Client: The target is a carboxymuconolactone decarboxylase-like domain-containing protein from Bacillales.

Target sequence: MRINAEQNLENYRKGIEQLNEHLPNAISEYNRFTGESFEGGEIDRPHKHLMALAISIKDGDEASITYHMDQCVAMECTDQQIYETMVVAAGYGGGSAMSQGVTAGLEILKQLRNR

Starting minibinder sequence: SAKEELIKKLARLFGLDEEEIRNLERLYDLIVEYFRSEGYSPEEVEALSSETLYDFMLGVGAPALKREDASEEAIRWAERADRRVRRRKRRRRR

Predicted starting complex, target first:
Amino acid sequence: MRINAEQNLENYRKGIEQLNEHLPNAISEYNRFTGESFEGGEIDRPHKHLMALAISIKDGDEASITYHMDQCVAMECTDQQIYETMVVAAGYGGGSAMSQGVTAGLEILKQLRNR
Amino acid sequence: SAKEELIKKLARLFGLDEEEIRNLERLYDLIVEYFRSEGYSPEEVEALSSETLYDFMLGVGAPALKREDASEEAIRWAERADRRVRRRKRRRRR
């Protein structure tokens, strides 16, 4: 299988650990910032990750699509919420975002739900 | 110990303060108790608990350590990891 969502998640973990060995202050500040960015407020945590999923799909960033999809699945976002997010990304980003959503996005969702 | 090494790594990765470190230690112990109660061997318990706590922190971040629902959420992460392991075992047997 060409896309491997589990491997994508593991690669991110290993990469962050490698950077942390060399740049621990920058990495800890980054991790604290992202923790605060996605903490629930007027917009709850699941919806913040749906927003990031749309951005990741528009960018065609398979690593970020995998990460934010995993968070959406973990927070029990429905398939319908995820499909609507893909269409929002396509409405803004056009054909390339639609292609990313319906190929990489759907395959990643399938793999993470069956994980 | 494996616990002490993991806690130090995560404290550094997330710039945790002393209260957050204490809360992280409590969550580790809770996750360990979950996997022990599910019947995993001591080696499996250590590996699964470490991976679960790491994934929890990467997923939800330091703010989770001060929330009222931190323990409940950590257990949900352990439960998801447990389901993955059991699903993988079923696939290998068939």

Consultant: All the structures and binding effects we discuss are computed predictions, not measurements.

Client: The first candidate puts Lys9Arg + Gly59Val into the binder. How does it fare?

Consultant: It is predicted to weaken binding, so the starting design remains the current lead. In binder helix 1, Lys9 forms a salt bridge with target Glu17, which arginine only grazes. In helix 3, Val59 rests against target Gln71, where glycine makes little contact, but the binder's Arg12, Tyr54 and Arg87 each lose some packing. The added bulk may shift the fit, though neither mutation can be singled out.

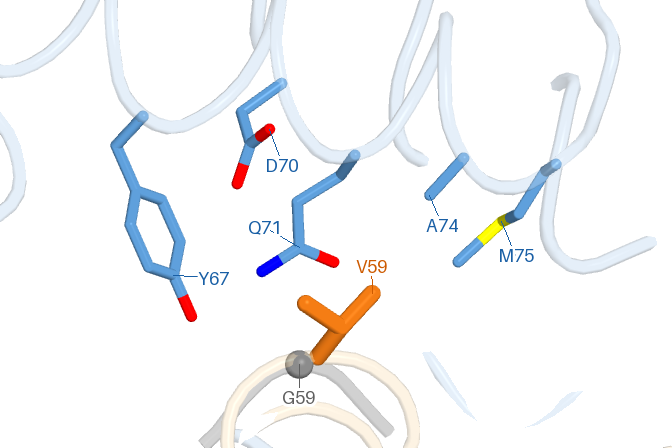
Gly59Val near target Tyr67 and Gln71, with the old side chain in gray, the new one in orange and target residues in blue. Throughout, dashed lines are the polar contacts of just the one model drawn; a bond that most other predictions lack is treated as absent in the text.

Client: What about Glu73Leu + Arg76Leu + Glu79Arg, all in helix 5?

Consultant: That is a predicted gain, and it becomes the current lead. Binder position 73 gives up its salt bridge with target Arg45, Leu76 brushes target Ala74 and Glu76 where arginine has no lasting contact, and position 79 stays off the interface. The binder's Trp77 and Arg80 now lie against target Met75 and Val73, respectively, although its Arg12 and Pro63 lose some contact. A more hydrophobic helix face may suit this patch, but the credit belongs to the set.

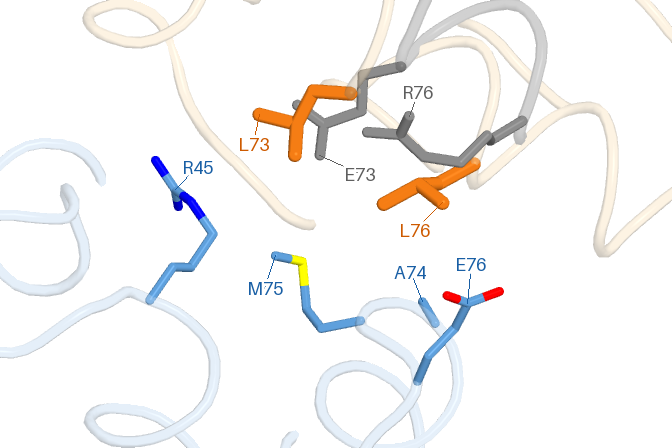
Glu73Leu and Arg76Leu with target Arg45, Ala74, Met75 and Glu76.

Client: How does Leu13Gln in helix 1 compare?

Consultant: It underperforms in silico, and Leu13 stays. Both side chains sit against target Asn20, and the backbone hydrogen bond to target Asn31 persists. Elsewhere, binder Phe14 loses a backbone hydrogen bond to target Arg32, while binder Pro63 regains contact with target Glu39. These changes don't clearly explain the result; the site may simply prefer a nonpolar side chain.

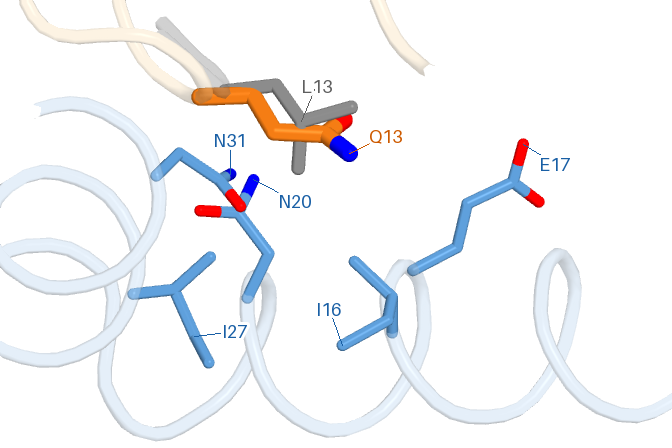
Leu13Gln among target Ile16, Asn20, Ile27 and Asn31.

Client: And Leu13His + Val60Phe + Arg88Tyr?

Consultant: This is expected to reduce affinity sharply, so it is dropped. In the current lead, Leu13 meets target Asn20 and Asn31, Val60 in helix 3 engages target Arg45, and Arg88 in helix 5 sits near the like-charged target Arg115. The candidate cannot be placed reliably on the target, so its contacts are unknown, as is which of the new rings does the harm.

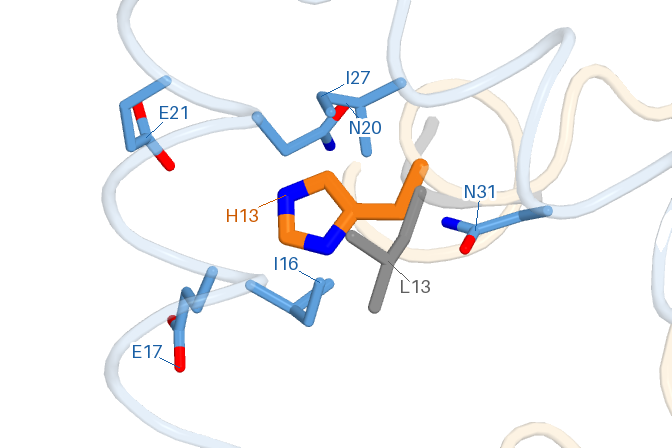
Leu13His with target Ile16, Asn20, Ile27 and Asn31.

Client: What does Leu58Trp do in helix 3?

Consultant: It is predicted to strengthen binding and joins the current lead. Tryptophan keeps leucine's contact with target Arg13 and the backbone hydrogen bond to target Tyr67, and also reaches target Ile16. The broad indole ring probably covers more nonpolar surface. That apparently outweighs losing binder Phe14's hydrogen bond to target Arg32 and binder Arg80's contact with target Val73.

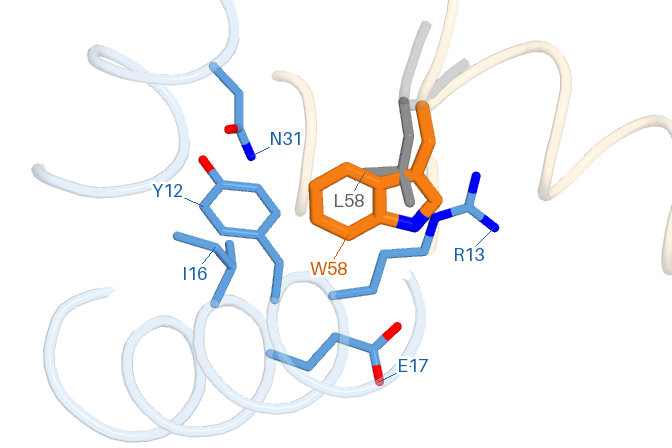
Leu58Trp beside target Tyr12, Arg13, Ile16 and Glu17.

Client: What happens with Pro63Arg in helix 4?

Consultant: A predicted loss, so Pro63 is retained. Proline lies against target Gly35 and Glu36. Arginine forms a salt bridge with that glutamate and touches target Glu39, but leaves Gly35. Since glycine has no side chain, a compact residue can approach it closely, and that fit may be worth more than an added charge pair.

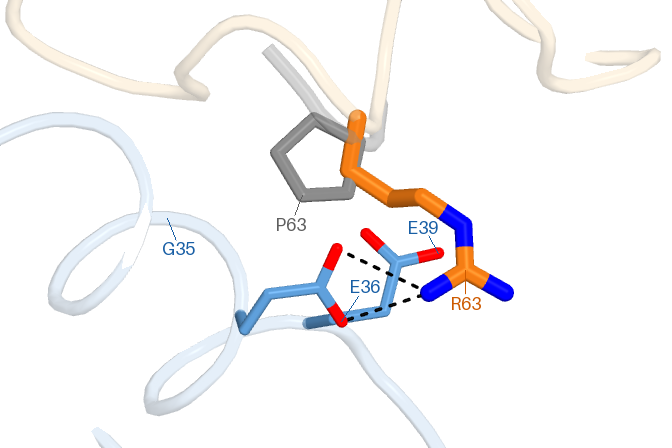
Pro63Arg with target Gly35, Glu36 and Glu39.

Client: How about Arg84Trp in helix 5?

Consultant: This candidate outperforms the current lead in silico and replaces it. Binder Arg84 rests against target Arg115, bringing two positive charges together. Tryptophan preserves the contact without the charge, and aromatic rings generally pair well with arginine. Relief of repulsion is a plausible explanation, even though binder Asp55 now sits near the like-charged target Asp70.

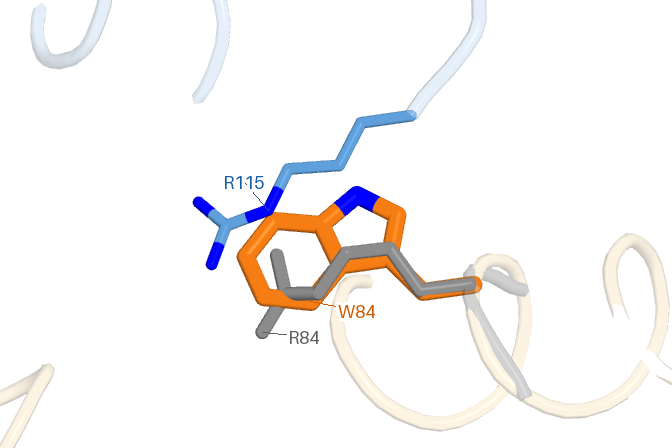
Arg84Trp next to target Arg115.

Client: And Glu20Gln in helix 2?

Consultant: It is predicted to be strongly deleterious, and Glu20 stays. The binder's glutamate forms a salt bridge with target Arg32, whereas glutamine finds no stable partner. Farther away, binder Val60 and Leu73 lose their packing against target Arg45 and Met75. Because glutamine is nearly the same size as glutamate, the negative charge is probably what matters.

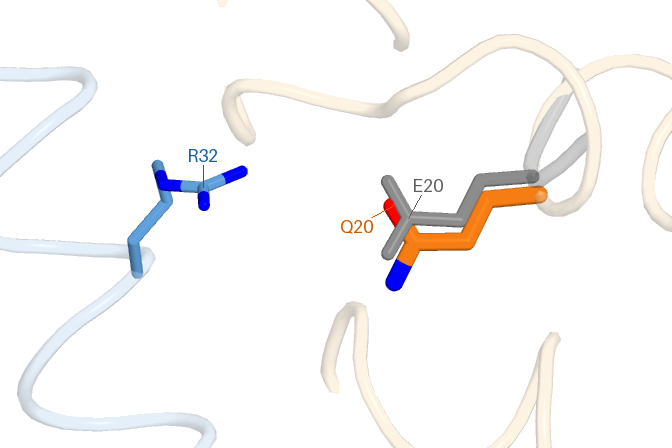
Glu20Gln with target Arg32.

Client: What is the prediction for Lys8Glu in helix 1?

Consultant: It is predicted to be neutral, and the current lead keeps Lys8. Neither side chain holds a contact with the target, which is presumably why even a charge reversal makes no clear difference.

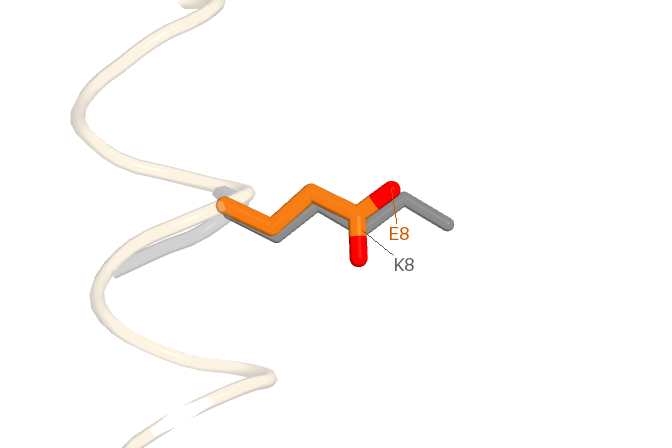
Lys8Glu, with no target residue near enough to be drawn.

Client: How does Leu16Met + Ser49Ala fare?

Consultant: The pair is expected to enhance affinity, and both are carried forward. Binder position 16, in the loop after helix 1, only skims target Arg32 before and after, and position 49 in helix 3 stays away from the target. The changes appear elsewhere: target Arg45 leaves binder Val60, forming a salt bridge with binder Asp69 and leaning on binder Leu73, which loses target Met75. Alanine may stabilize its helix, but the local contacts don't explain the result.

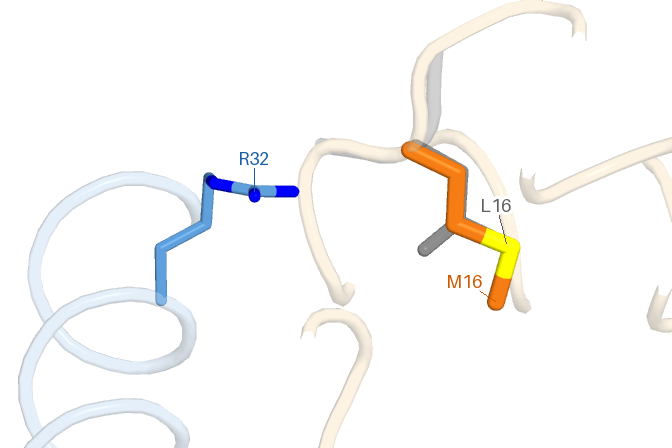
Leu16Met near target Arg32.

Client: What about Lys9Ser?

Consultant: Predicted binding is essentially unchanged, so the current lead stands. Serine gives up the salt bridge to target Glu17, while binder Trp58 picks up contact with that residue. This salt bridge appears dispensable, in contrast to the one made by binder Glu20.

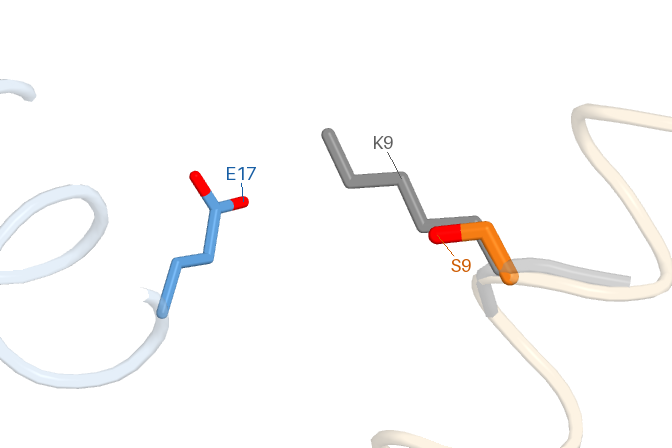
Lys9Ser with target Glu17.

Client: And Lys9Asn + Leu73Trp + Arg87Gln?

Consultant: That is a large predicted loss, and none is kept. Asn9 lacks the bridge to target Glu17. Trp73 retains contact with target Arg45 and adds target Pro46 and Met75, but binder Asp69 loses its bridge to that arginine. In helix 5, Arg87 hydrogen-bonds to the backbone of target Arg113 and Arg115, which the shorter glutamine hardly reaches. Since serine is tolerated at binder position 9, I suspect the other two mutations, without being able to separate them.

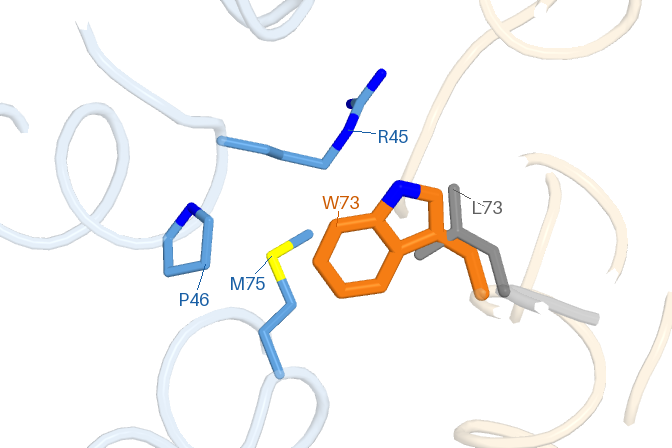
Leu73Trp with target Arg45, Pro46 and Met75.

Client: What comes of Lys9His + Ala64Val?

Consultant: Binding is predicted to weaken, so the pair is set aside. His9 replaces the salt bridge to target Glu17 with a hydrogen bond. Position 64 in binder helix 4 makes only glancing contact with target Glu39 and Arg45 either way. The binder's Gly59 and Val60 gain backbone hydrogen bonds, but its Asp69 and Leu73 both let go of target Arg45. That rearrangement may be the cost.

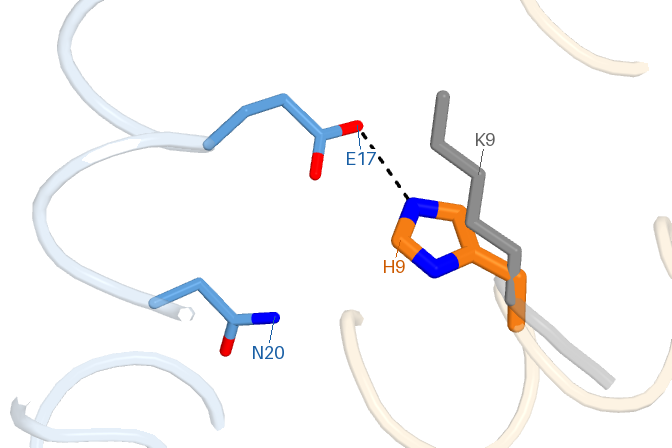
Lys9His beside target Glu17 and Asn20.

Client: How does Phe14Leu + Glu20Arg + Arg80Glu compare?

Consultant: It underperforms by a wide margin in silico and is discarded. No dependable bound arrangement emerges, so I can only reason from the current lead. There, Phe14 lies against target Asn31, Glu20 pairs with target Arg32, and Arg80 pairs with target Asp70 while touching target Ala74. Both charge reversals would turn attraction into repulsion, a likely cause, though each mutation's share is unknown.

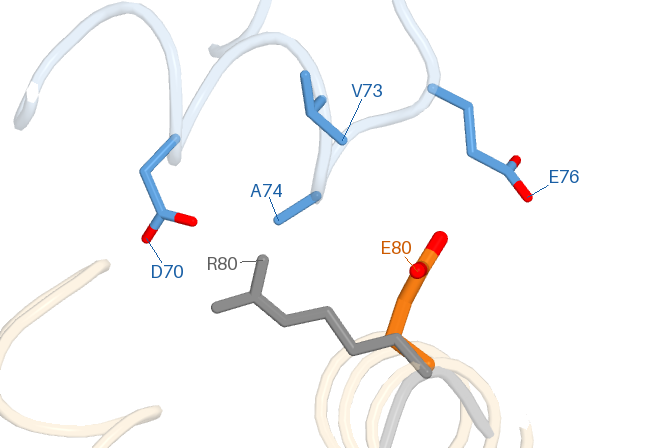
Arg80Glu, with the candidate laid onto the earlier design's pose, near target Asp70, Val73, Ala74 and Glu76.

Client: What about Ala49Ser + Leu73Glu + Arg79Glu?

Consultant: Restoring these starting residues is expected to reduce affinity greatly, so the current lead is unchanged. Binder positions 49 and 79 still have no persistent target contact. Glu73 forms a salt bridge with target Arg45 in place of leucine's packing, while binder Asp69 loses its own bridge to that arginine and binder Arg67 loses a hydrogen bond to the backbone of target Gly40. The two acids may compete for one partner, though indirect effects from the other mutations are also possible.

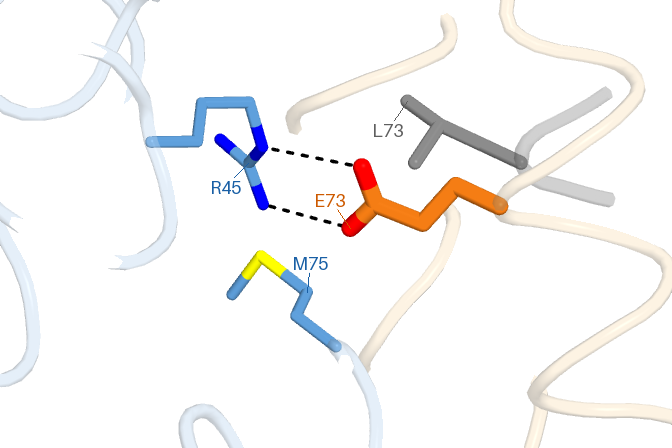
Leu73Glu with target Arg45 and Met75.

Client: And Asp55Met + Pro63Val?

Consultant: The prediction is strongly deleterious, and neither is adopted. In binder helix 3, Met55 still touches target Arg13 but cannot reproduce aspartate's salt bridge. Val63 keeps proline's contacts with target Gly35 and Glu36 and adds target Glu39. Some packing is gained elsewhere, but the bridge between binder Asp69 and target Arg45 disappears. Lost charge pairing could be responsible, as could losing proline's backbone rigidity.

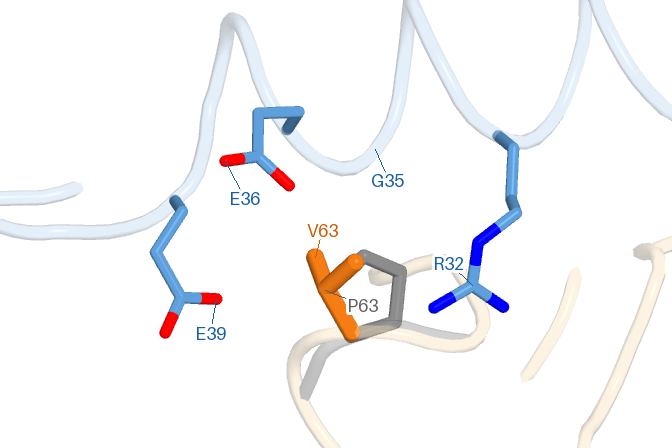
Pro63Val among target Arg32, Gly35, Glu36 and Glu39.

Client: What does Met16Gln do?

Consultant: It comes out neutral in silico, so Met16 remains. Both side chains make only faint contact with target Arg32. This suggests that the predicted benefit of Leu16Met + Ser49Ala doesn't depend on methionine specifically.

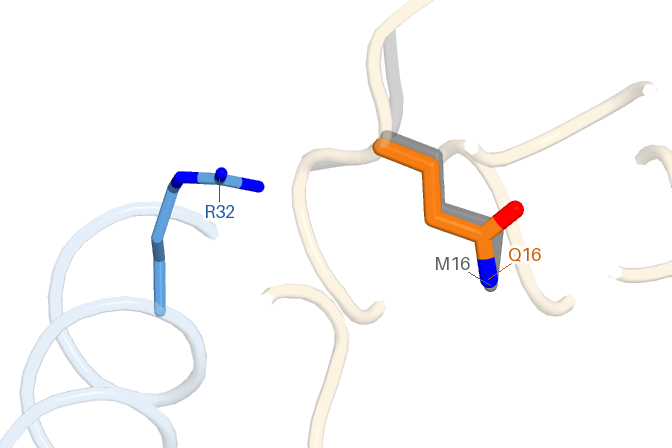
Met16Gln near target Arg32.

Client: Which design is best overall?

Consultant: The current lead, which carries Leu16Met + Ser49Ala + Leu58Trp + Glu73Leu + Arg76Leu + Glu79Arg + Arg84Trp. It far outperforms the starting design in silico, and its interface is predicted with confidence.

Final sequence: SAKEELIKKLARLFGMDEEEIRNLERLYDLIVEYFRSEGYSPEEVEALASETLYDFMWGVGAPALKREDASELAILWARRADRWVRRRKRRRRR

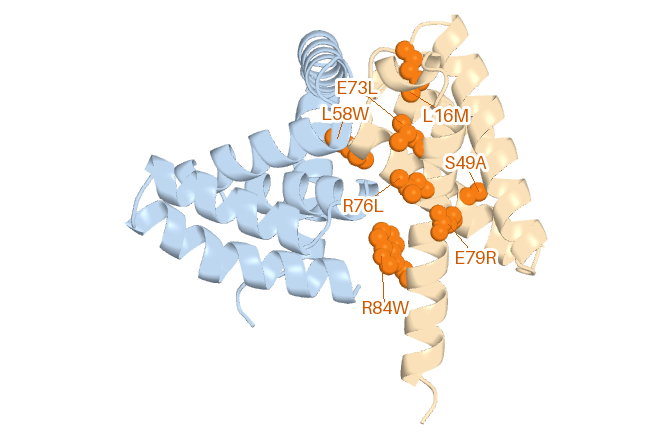
The whole final complex, with the target in pale blue, the binder in pale orange and the side chains that differ from the start as orange spheres.

Client: So what does this target want from a binder?

Consultant: The predictions favor acidic side chains facing the target's Arg32, Arg13 and Arg45, supplied by the binder's Glu20, Asp55 and Asp69, along with binder Arg80 opposite target Asp70. The case for Glu20 is clearest, because it is mutated alone; the others rest on combined changes.

They also favor tryptophan at binder position 58, against target Arg13 and Ile16, and at 84, against target Arg115, each supported by a single mutation. On the binder, leucine is preferred to glutamine at 13, and compact proline to arginine at 63. Less directly, they support a hydrophobic face on helix 5, made of Leu73, Leu76 and Trp77, with Arg87 reaching the backbone at the target's C-terminus. Binder positions 8, 9 and 16 allow some variation.

The predictions argue against removing or reversing the charge at binder position 20 and against placing a positive charge at 84. Candidates with aromatic bulk at 60 or 73, or an acid at 73 or 80, also fare poorly, though always alongside other mutations. An extra salt bridge or a larger contact patch is not enough by itself: several candidates gain one, disturb the existing fit and are predicted to bind more weakly.